The target was a DUF6011 domain-containing protein from Streptomyces, possibly a single domain of it.

Target sequence: MSTVPFGRYTDAQFGVPRAMVDLVENGYYAVREAEHSDWVFLRVSRPDSGQHKDHIKIQSQHGERLKLVCLVLPPESSVGYSVINGQVKDLIITLVVNPKMAAVQYGREVGQCCRCGKPLTDNRSRHYGIGPECEKYWPDIIELVDEDEELAKLREDDEEEHEPYF

Starting antibody Fv, with the heavy (H:) and light (L:) chains each numbered sequentially: VH: EVKLEESGGGLVQAGGSMKLSCVASGFKSKSRAMNWVRQSPEKGLEWVAEIKSKKKNYATHYAESVKGRFSISRDDSRSTVYLQMNNLRAEDTGIYYCTRQDLIDNRLRYYWGQGTSVTVSS VL: DIVLTQSPASLAVSPGQRATISCRPSESDPVLAFLSLNWFQQKPGQPPKLLIYAAVLRASGVPARFTGSGSGTDFSLNIHPMEEDDIAMYFCQQKHKSSITFGGGTKLEIK

This is the structural model for those sequences.
Amino acid sequence: MSTVPFGRYTDAQFGVPRAMVDLVENGYYAVREAEHSDWVFLRVSRPDSGQHKDHIKIQSQHGERLKLVCLVLPPESSVGYSVINGQVKDLIITLVVNPKMAAVQYGREVGQCCRCGKPLTDNRSRHYGIGPECEKYWPDIIELVDEDEELAKLREDDEEEHEPYF
Amino acid sequence: EVKLEESGGGLVQAGGSMKLSCVASGFKSKSRAMNWVRQSPEKGLEWVAEIKSKKKNYATHYAESVKGRFSISRDDSRSTVYLQMNNLRAEDTGIYYCTRQDLIDNRLRYYWGQGTSVTVSS
Amino acid sequence: DIVLTQSPASLAVSPGQRATISCRPSESDPVLAFLSLNWFQQKPGQPPKLLIYAAVLRASGVPARFTGSGSGTDFSLNIHPMEEDDIAMYFCQQKHKSSITFGGGTKLEIK
Repeated sequence: MSTVPFGRYTDAQFGVPRAMVDLVENGYYAVREAEHSDWVFLRVSRPDSGQHKDHIKIQSQHGERLKLVCLVLPPESSVGYSVINGQVKDLIITLVVNPKMAAVQYGREVGQCCRCGKPLTDNRSRHYGIGPECEKYWPDIIELVDEDEELAKLREDDEEEHEPYF
Repeated sequence: EVKLEESGGGLVQAGGSMKLSCVASGFKSKSRAMNWVRQSPEKGLEWVAEIKSKKKNYATHYAESVKGRFSISRDDSRSTVYLQMNNLRAEDTGIYYCTRQDLIDNRLRYYWGQGTSVTVSS
Repeated sequence: DIVLTQSPASLAVSPGQRATISCRPSESDPVLAFLSLNWFQQKPGQPPKLLIYAAVLRASGVPARFTGSGSGTDFSLNIHPMEEDDIAMYFCQQKHKSSITFGGGTKLEIK
């Protein structure tokens, strides 16, 4: 697991361009460093007021509590990142490589909408990890789950192999 | 166990033709792009061609150095990718690898065959 | 299109020391460059093997002594501590638009 000390970093020092994080939409994400590691749940948000206006906040979720782990500063700042918990650098990298799969994983693992965080109360929403109102904004979530679910079903039927939803 | 196995290489005269095959076995999905990459001492590693999956309508792409001379194709029922090479030149000499990339659990798996040797003589 | 300038062409490093290999793409797309920048190791008589992808992520089974870093037009592979098993050719690779490009390679030897 790669870590950085607490502190302020340029994009180059942190090792991840801010433009990559900016492509990650507000929402909830499940990431992990290795196939058998425990999930870490992250919330990405962009406050429109207050001390963190125009920043991207990255928080770790622990039940109902959120802990700030990283702030991504606006593009005009020479400082790119304010790191509060350096243990999540590799998790941020994992997030930016495939954010929509991380969102699907969150919704399925936690049972809460990966976009808005509200509980998922029907079988369809729990299957896709996203609520019906939020689904309209993230239509690629449906295709992502259907394609993965279809491959798992085909492999299971053809080879009598049982795979969980990964 | 997953495996890519190239065949069809050998000695050929300049201006001649040759067809390479790559058989893919053990993979859980046939829905991935396939590529040919060649290697020579003078030019190192050089991408040659790509063919997309059925979902991408088998779209093909070629390196500029082989456009119009090489043709990539695939037969998913046989799990085989082909490279038809026409009007061969000395600079086409090298080891030809078949490659495939899978993204599983947000982790890249990058597969290479053992390669098949192509020698173009004058 | 994109040229990947890899340096040095040859490097000899004592066991236990640090080896650093540079890869410089001729153009930069901060997102696509980072996501598509890979490092490969090739031992004699073998095909290349993936070491690092997305500039910084280790492939399965790759020891922690291999680290990737960089962004934009300046990427590096670092090997520390250097071991005899690391004697090989090393290549960077990047996909740009519909083309795949490799660096010229770096021969790494024991000093």

All structures here were modeled, so every effect on binding should be read as a prediction and not a measurement.

The first mutant, L:P30H in CDR-L1, was predicted to diminish binding relative to the starting design. It exchanged a rigid proline for a polar, aromatic histidine. Neither design settled into a reliable pose on the target, so there were no contacts to explain the difference. L:Pro30 was kept.

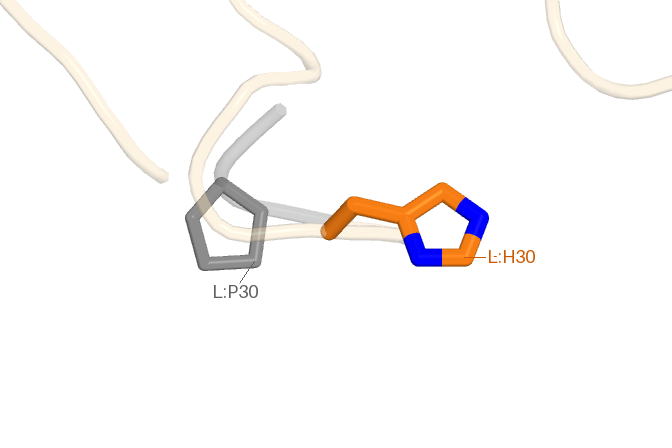
The L:P30H site, with the old binder laid onto the new pose, the old side chain in gray and the new one in orange; target residues, blue in these close-ups, are too distant to appear here. These views use one predicted model apiece and draw its polar contacts as dashes; the text follows the consensus of the predictions, so the two can differ.

The replacement L:L57M, in CDR-L2, was favored by the calculation. The binder now took up a defined pose, in which L:Met57 packed against Ile93 on a helix of the target. Leucine and methionine are both hydrophobic, but methionine is unbranched and more flexible, which may have let it fit against the isoleucine more easily. This mutant became the best design so far.

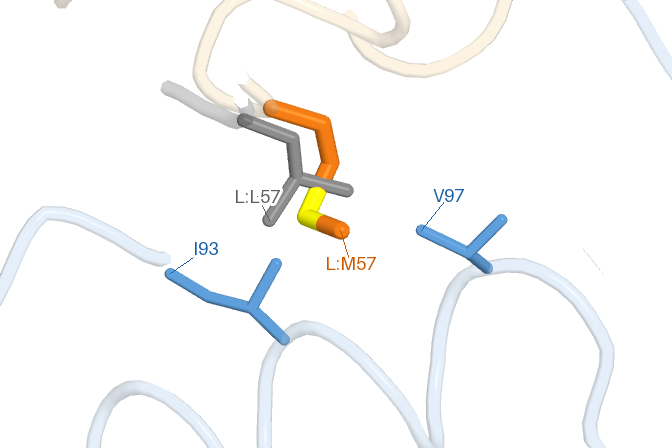
L:L57M, shown with the target's Ile93 and Val97.

Combining H:S31M in CDR-H1 with L:F34K in CDR-L1 was predicted to diminish binding sharply. H:Ser31 had only grazed the target's Glu159 and Glu160, whereas L:Phe34 had rested on its Pro17 and Met20. The mutant had no dependable pose. Placing a charged lysine against nonpolar side chains was a plausible cause, although its effect could not be separated from that of the methionine. Both replacements were dropped.

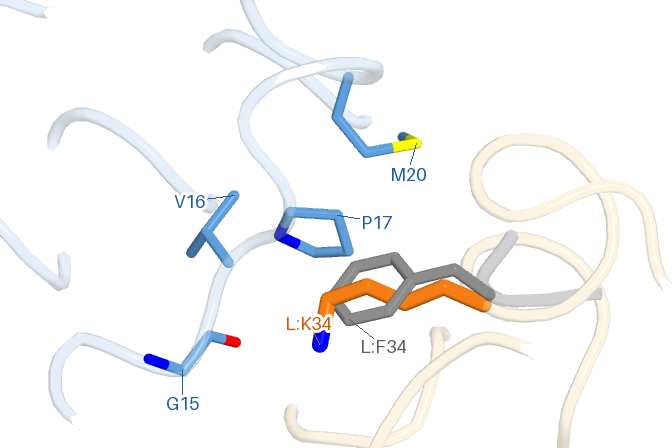
L:F34K near the target's Gly15, Val16, Pro17 and Met20, with the mutant laid onto the earlier design's pose.

The calculation disfavored L:A54K, in CDR-L2. L:Ala54 had been in slight contact with the target's Val97, and with lysine there the binder could no longer be placed with confidence. A long, charged side chain was probably hard to accommodate beside the valine, where a methyl group had needed little room. The alanine stayed.

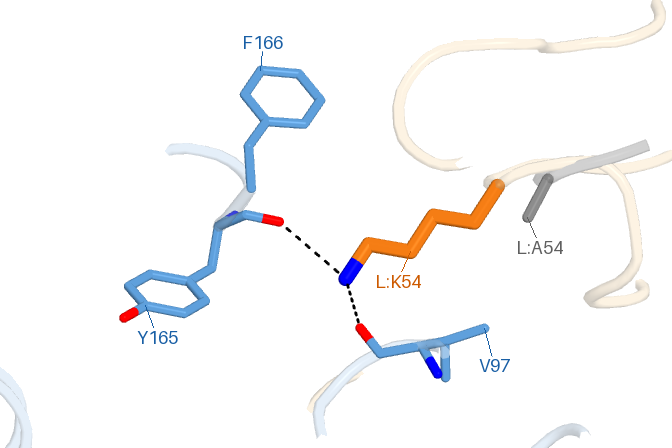
L:A54K, shown with the target's Val97, Tyr165 and Phe166.

A mutant carrying H:L108M in CDR-H3 and L:L35F in CDR-L1 was predicted to diminish binding. H:Leu108 had made no consistent contact, but L:Leu35 had packed against the target's Met20 and Val97. Although both replacements preserved hydrophobic character, the defined pose was lost. The larger phenylalanine ring may have fitted poorly where leucine had lain, but it was not tested alone. Neither change was retained.

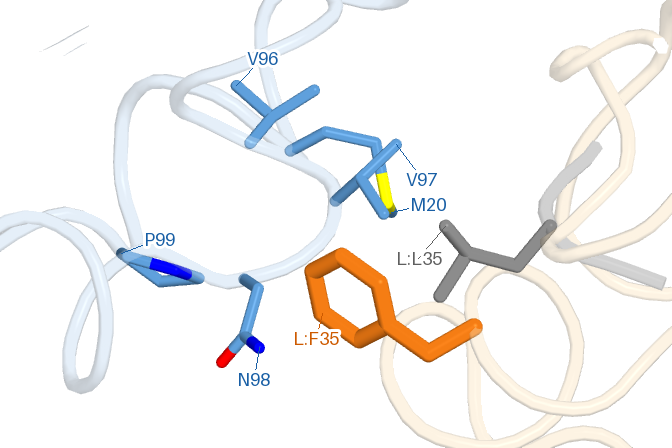
L:L35F, shown with the target's Met20, Val96, Val97, Asn98 and Pro99.

The next mutant joined H:Q101E, H:D105N and H:R107I, all in CDR-H3, with the reversion L:M57L, and it was disfavored by the calculation. H:Gln101 had had no regular partner on the target. H:Asp105 had formed a salt bridge with the target's Arg32, while also lying against the like-charged Glu35. H:Arg107 had packed on the target's Glu33 and hydrogen-bonded to its backbone.

Asparagine lacks the charge for a salt bridge, and an isoleucine side chain cannot form hydrogen bonds. The reversion also removed the methionine with which a defined pose had first appeared. Any of these could explain why the mutant had no reliable pose, and the best design so far remained the one carrying only L:L57M.

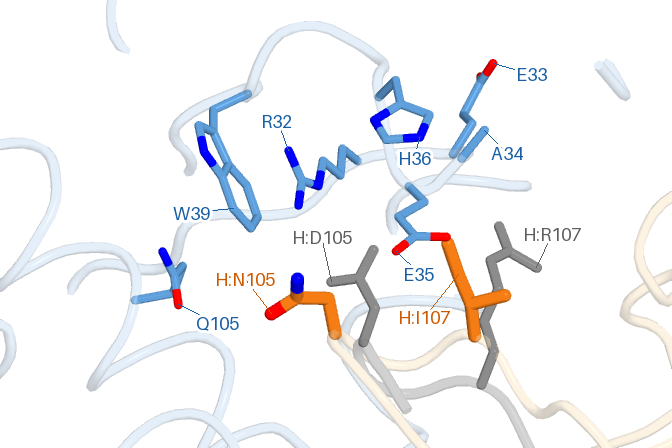
H:R107I and H:D105N, shown with the target's Arg32, Glu33, Ala34, Glu35, His36, Trp39 and Gln105.

H:L108I was predicted to leave binding essentially unchanged. Neither leucine nor its isomer made lasting contact with the target from this CDR-H3 position. The pose shifted and H:Asn106 gained a hydrogen bond to the backbone of the target's Asn98, but this brought no clear advantage, so the leucine was kept.

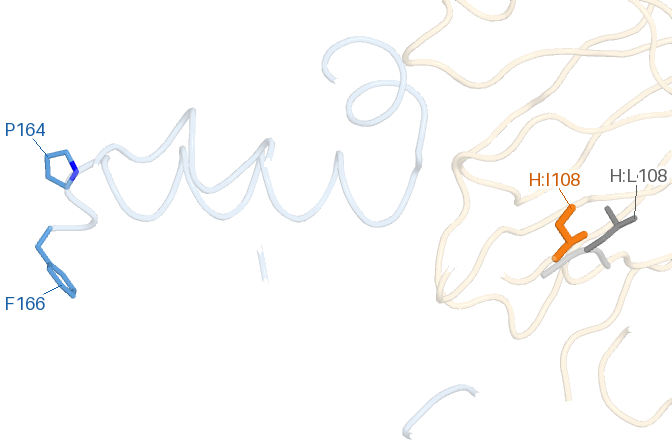
H:L108I, shown with the target's Pro164 and Phe166.

H:R107H, also in CDR-H3, was predicted to boost binding greatly. The arginine had packed on the target's Glu33 and bonded to its backbone. Histidine preserved those interactions, added a hydrogen bond to the backbone of Arg32, and packed against Thr94, thereby touching both a loop and a helix of the target. Its compact ring can donate and accept hydrogen bonds, and it apparently suited this space better than a long, flexible arginine.

The pose shifted as well. H:Leu103 came to rest on the target's Val97, H:Asn106 on Thr94, and H:Asp105 on Trp39. That aspartate also stopped packing against the target's Glu35, which may have eased repulsion between the acids. A single replacement thus seemed to reseat much of CDR-H3, and the mutant became the best design so far.

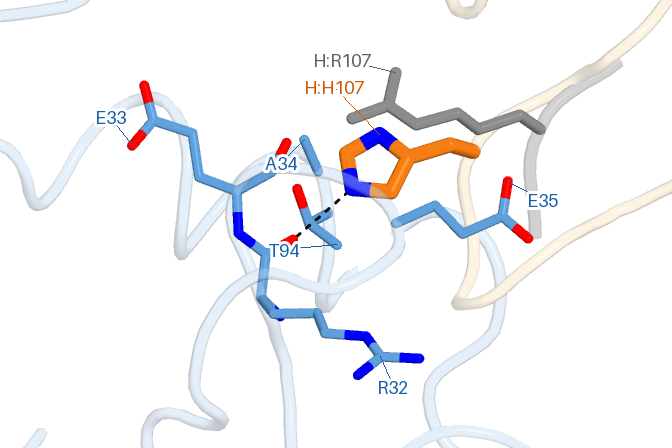
H:R107H, shown with the target's Arg32, Glu33, Ala34, Glu35 and Thr94.

The set H:S29T, H:D105Y, H:H107G and L:F34W was strongly disfavored by the calculation. In CDR-H1, H:Ser29 had hydrogen-bonded to the target's Glu149, but threonine merely brushed the acidic residues of that region. H:Tyr105 packed on the target's Trp39, Met101 and Gln105 and gave up the salt bridge to Arg32. H:Gly107, having no side chain, kept none of the histidine's contacts. L:Trp34 still lay on the target's Met20 but exchanged Pro17 for Val96.

In the altered pose, H:Lys30 lost its backbone hydrogen bond to the target's Glu149, and H:Lys55 and H:Lys56 lost their packing and salt bridge, respectively, with Glu147. The new aromatic packing evidently did not make up for these losses, though no one replacement could be blamed. All were discarded.

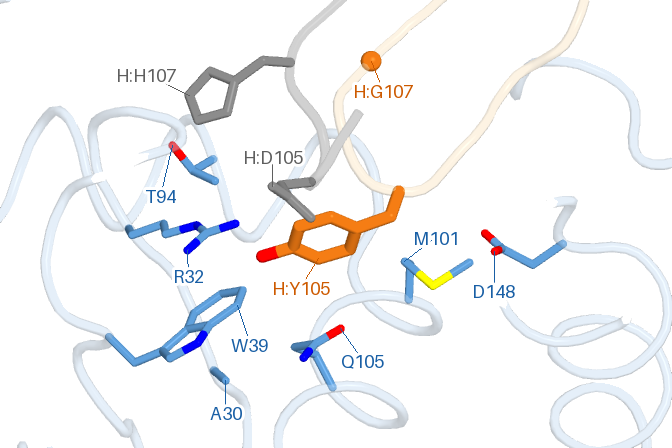
H:D105Y and H:H107G, shown with the target's Ala30, Arg32, Trp39, Thr94, Met101, Gln105 and Asp148.

Pairing H:S29R with H:D105T was predicted to diminish binding by a wide margin. H:Arg29 packed on the target's Glu149, as serine had, and bonded to it through the backbone, but formed no salt bridge. H:Thr105 lost the aspartate's salt bridge and only skimmed the target's Arg32 and Trp39. As the pose moved, H:Leu103 and H:Asn106 came off the target's Val97, and H:His107 lost its bond to the Glu33 backbone. This general loosening of CDR-H3 may have accounted for the result, and the pair was not adopted.

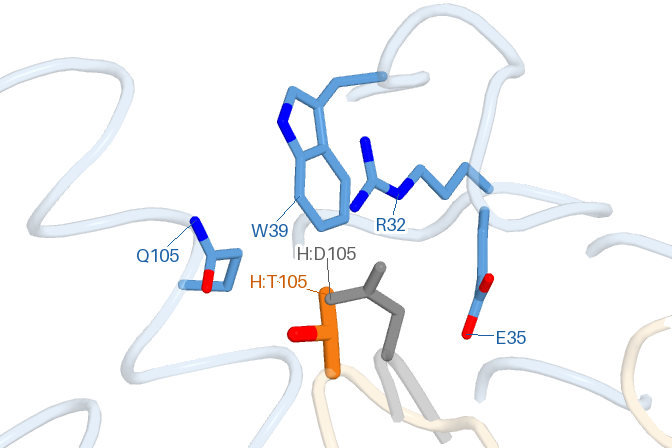
H:D105T, shown with the target's Arg32, Glu35, Trp39 and Gln105.

The calculation favored H:K55A, in CDR-H2. The lysine had packed against the target's Asp146 and Glu147 without forming a salt bridge to either, and alanine kept the contact with Glu147. The contacts did not clearly explain the gain, though confining a flexible lysine without pairing its charge may have cost more than it returned. The mutant became the best design so far.

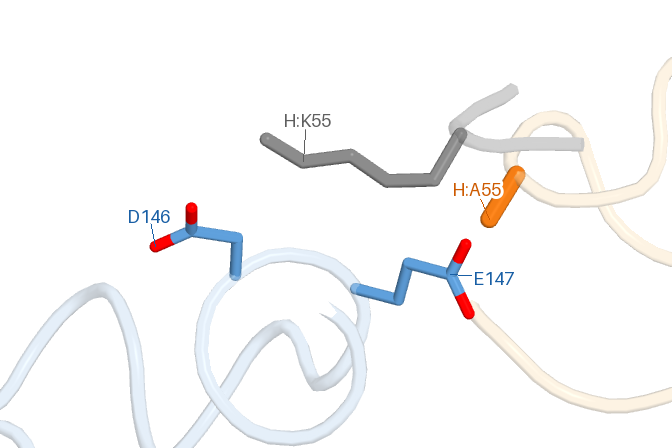
H:K55A, shown with the target's Asp146 and Glu147.

On this background, H:S29R and H:D105T were tried again, together with H:A33P in CDR-H1 and L:A59H in CDR-L2, and the combination was predicted to boost binding. In place of the serine's hydrogen bond to the target's Glu149, H:Arg29 now formed a salt bridge with Asp148 and packed on Asp148 and Glu150. H:Thr105 had no salt bridge but stayed against the target's Arg32 and Trp39. Positions H:33 and L:59 made no steady contact before or after. Elsewhere, H:Lys56 gained a salt bridge to the target's Glu143, H:His107 reached Ala34, and L:Leu35 picked up packing on Val97.

A pair that had fared badly before was therefore part of an improvement in different company. The proline might have shaped CDR-H1 so that the arginine could meet an acid, but the proline, the new histidine and the earlier H:K55A could not be told apart as causes. All four replacements passed into the best design so far.

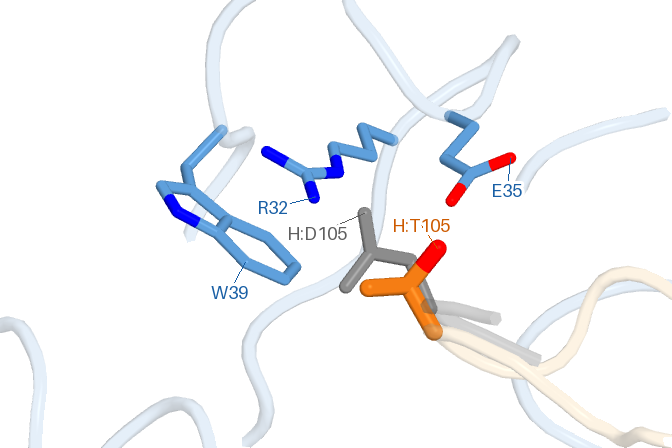
H:D105T, shown with the target's Arg32, Glu35 and Trp39.

H:Q101E together with the reversion H:T105D was favored by the calculation. The restored aspartate packed on the target's Arg32 and Trp39, as threonine had, and recovered the salt bridge to Arg32. H:Glu101, like the glutamine before it, had no steady target contact. The mutant improved even though H:Ile104 no longer packed on the target's Glu35, nor H:His107 on Ala34. The salt bridge was the most evident explanation, but an indirect contribution from H:Glu101 remained possible. Both replacements were carried forward.

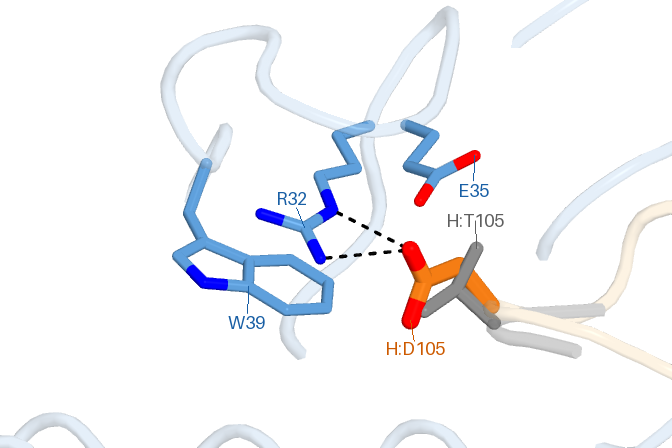
H:T105D, shown with the target's Arg32, Glu35 and Trp39.

With H:D105E, predicted binding was about the same. Glutamate kept the salt bridge to the target's Arg32 and the packing on Trp39, although it no longer packed on the arginine itself. This suggested that the negative charge mattered more than the exact length of the side chain. The aspartate was retained.

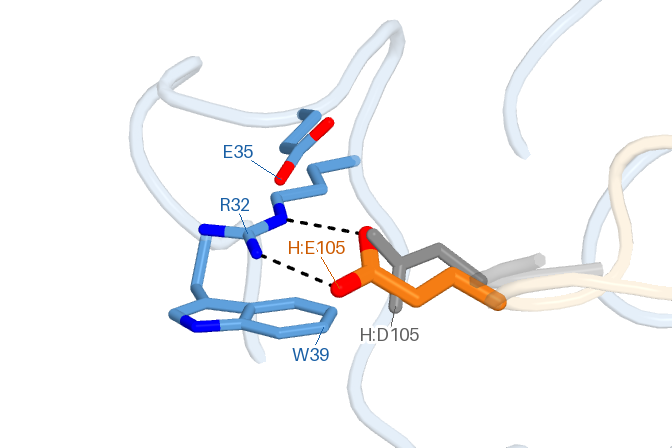
H:D105E, shown with the target's Arg32, Glu35 and Trp39.

The mutant combining H:R29S and H:H107F was heavily disfavored by the calculation. Serine regained its hydrogen bond to the target's Glu149 but surrendered the salt bridge with Asp148. Phenylalanine lay along the target's loop from Arg32 to Glu35, without the histidine's backbone hydrogen bonds or its contact with Thr94. H:Leu103 gained packing on the target's Asn98, while H:Lys28 left Glu150 and L:Phe34 left Val16. An aromatic ring lacking polar atoms appeared to be a poor substitute for histidine, although the loss of the arginine may have contributed too. Neither replacement was kept.

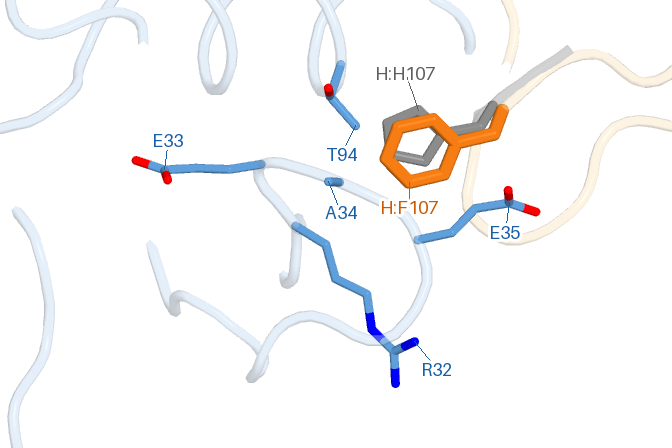
H:H107F, shown with the target's Arg32, Glu33, Ala34, Glu35 and Thr94.

H:L103F with H:H107I was predicted to diminish binding. Phenylalanine packed on the target's Val97 just as leucine had, finding no new partner. Isoleucine touched only the target's Ala34, so the histidine's backbone hydrogen bonds and its packing on Glu33 and Thr94 were gone. L:Phe34 again lost the target's Val16. The contacts pointed to position H:107 as the likelier cause, though the replacements were not separated, and both were rejected.

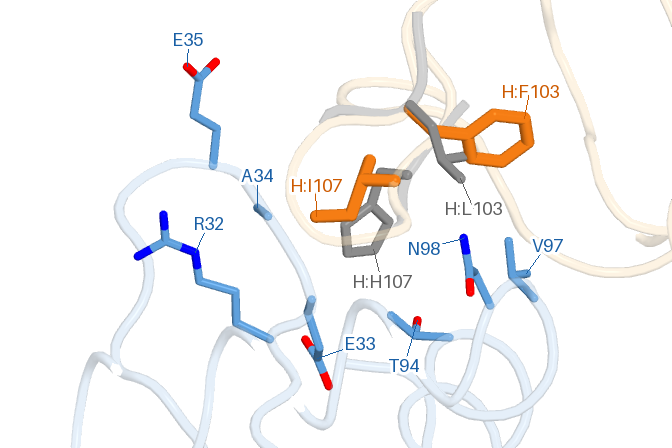
H:H107I and H:L103F, shown with the target's Arg32, Glu33, Ala34, Glu35, Thr94, Val97 and Asn98.

The best design overall carried H:S29R, H:A33P, H:K55A, H:Q101E, H:R107H, L:L57M and L:A59H. It had a confidently modeled interface and was predicted to bind far better than the starting design.

Final sequence: VH: EVKLEESGGGLVQAGGSMKLSCVASGFKRKSRPMNWVRQSPEKGLEWVAEIKSKAKNYATHYAESVKGRFSISRDDSRSTVYLQMNNLRAEDTGIYYCTREDLIDNHLRYYWGQGTSVTVSS VL: DIVLTQSPASLAVSPGQRATISCRPSESDPVLAFLSLNWFQQKPGQPPKLLIYAAVMRHSGVPARFTGSGSGTDFSLNIHPMEEDDIAMYFCQQKHKSSITFGGGTKLEIK

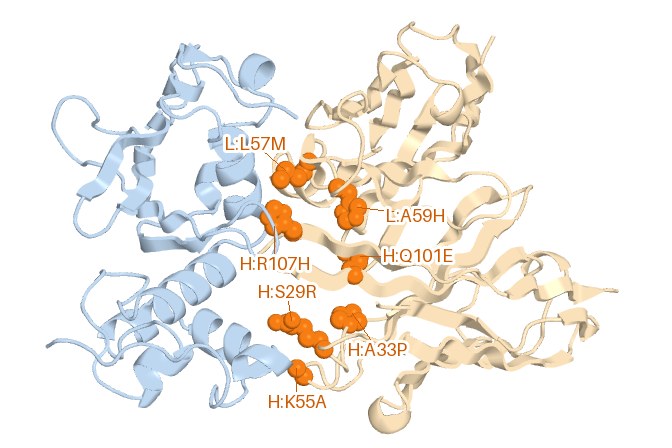
The whole final complex, with the target in pale blue, the binder in pale orange and the side chains that differ from the start as orange spheres.

Taken together, the predictions favored a binder that matched three regions of the target. On its nonpolar surface, they favored hydrophobic side chains from the light chain: L:Val31 on Ala19, Met20 and Leu23; L:Phe34 on Val16, Pro17 and Met20; L:Leu35 on Met20, Val96 and Val97; and L:Val56 and a flexible L:Met57 on Ile93. Mutants that put lysine at L:34 or L:54, or larger rings at L:34 or L:35, were disfavored, though only L:A54K was tested alone.

At the target's Arg32 loop and the helix beside it, the predictions favored a compact, hydrogen-bonding histidine at H:107, which gave the largest gain from a single replacement. Every mutant with glycine, isoleucine or phenylalanine there fared worse, always alongside other changes. An acid of either length at H:105 paired with the target's Arg32, while H:Leu103 covered Val97 and H:Asn106 bonded to the backbone of Thr94 and Asn98.

Along the target's acidic stretch from Glu143 to Glu150, the predictions favored positive side chains placed to form salt bridges, namely H:Arg29 with Asp148 and H:Lys56 with Glu143 and Glu147, supported by backbone hydrogen bonds from H:Lys30 and H:Ser31 to Glu149. Charge alone was not enough, since a small alanine was preferred at H:55 to a lysine that lay among the acids without pairing with them.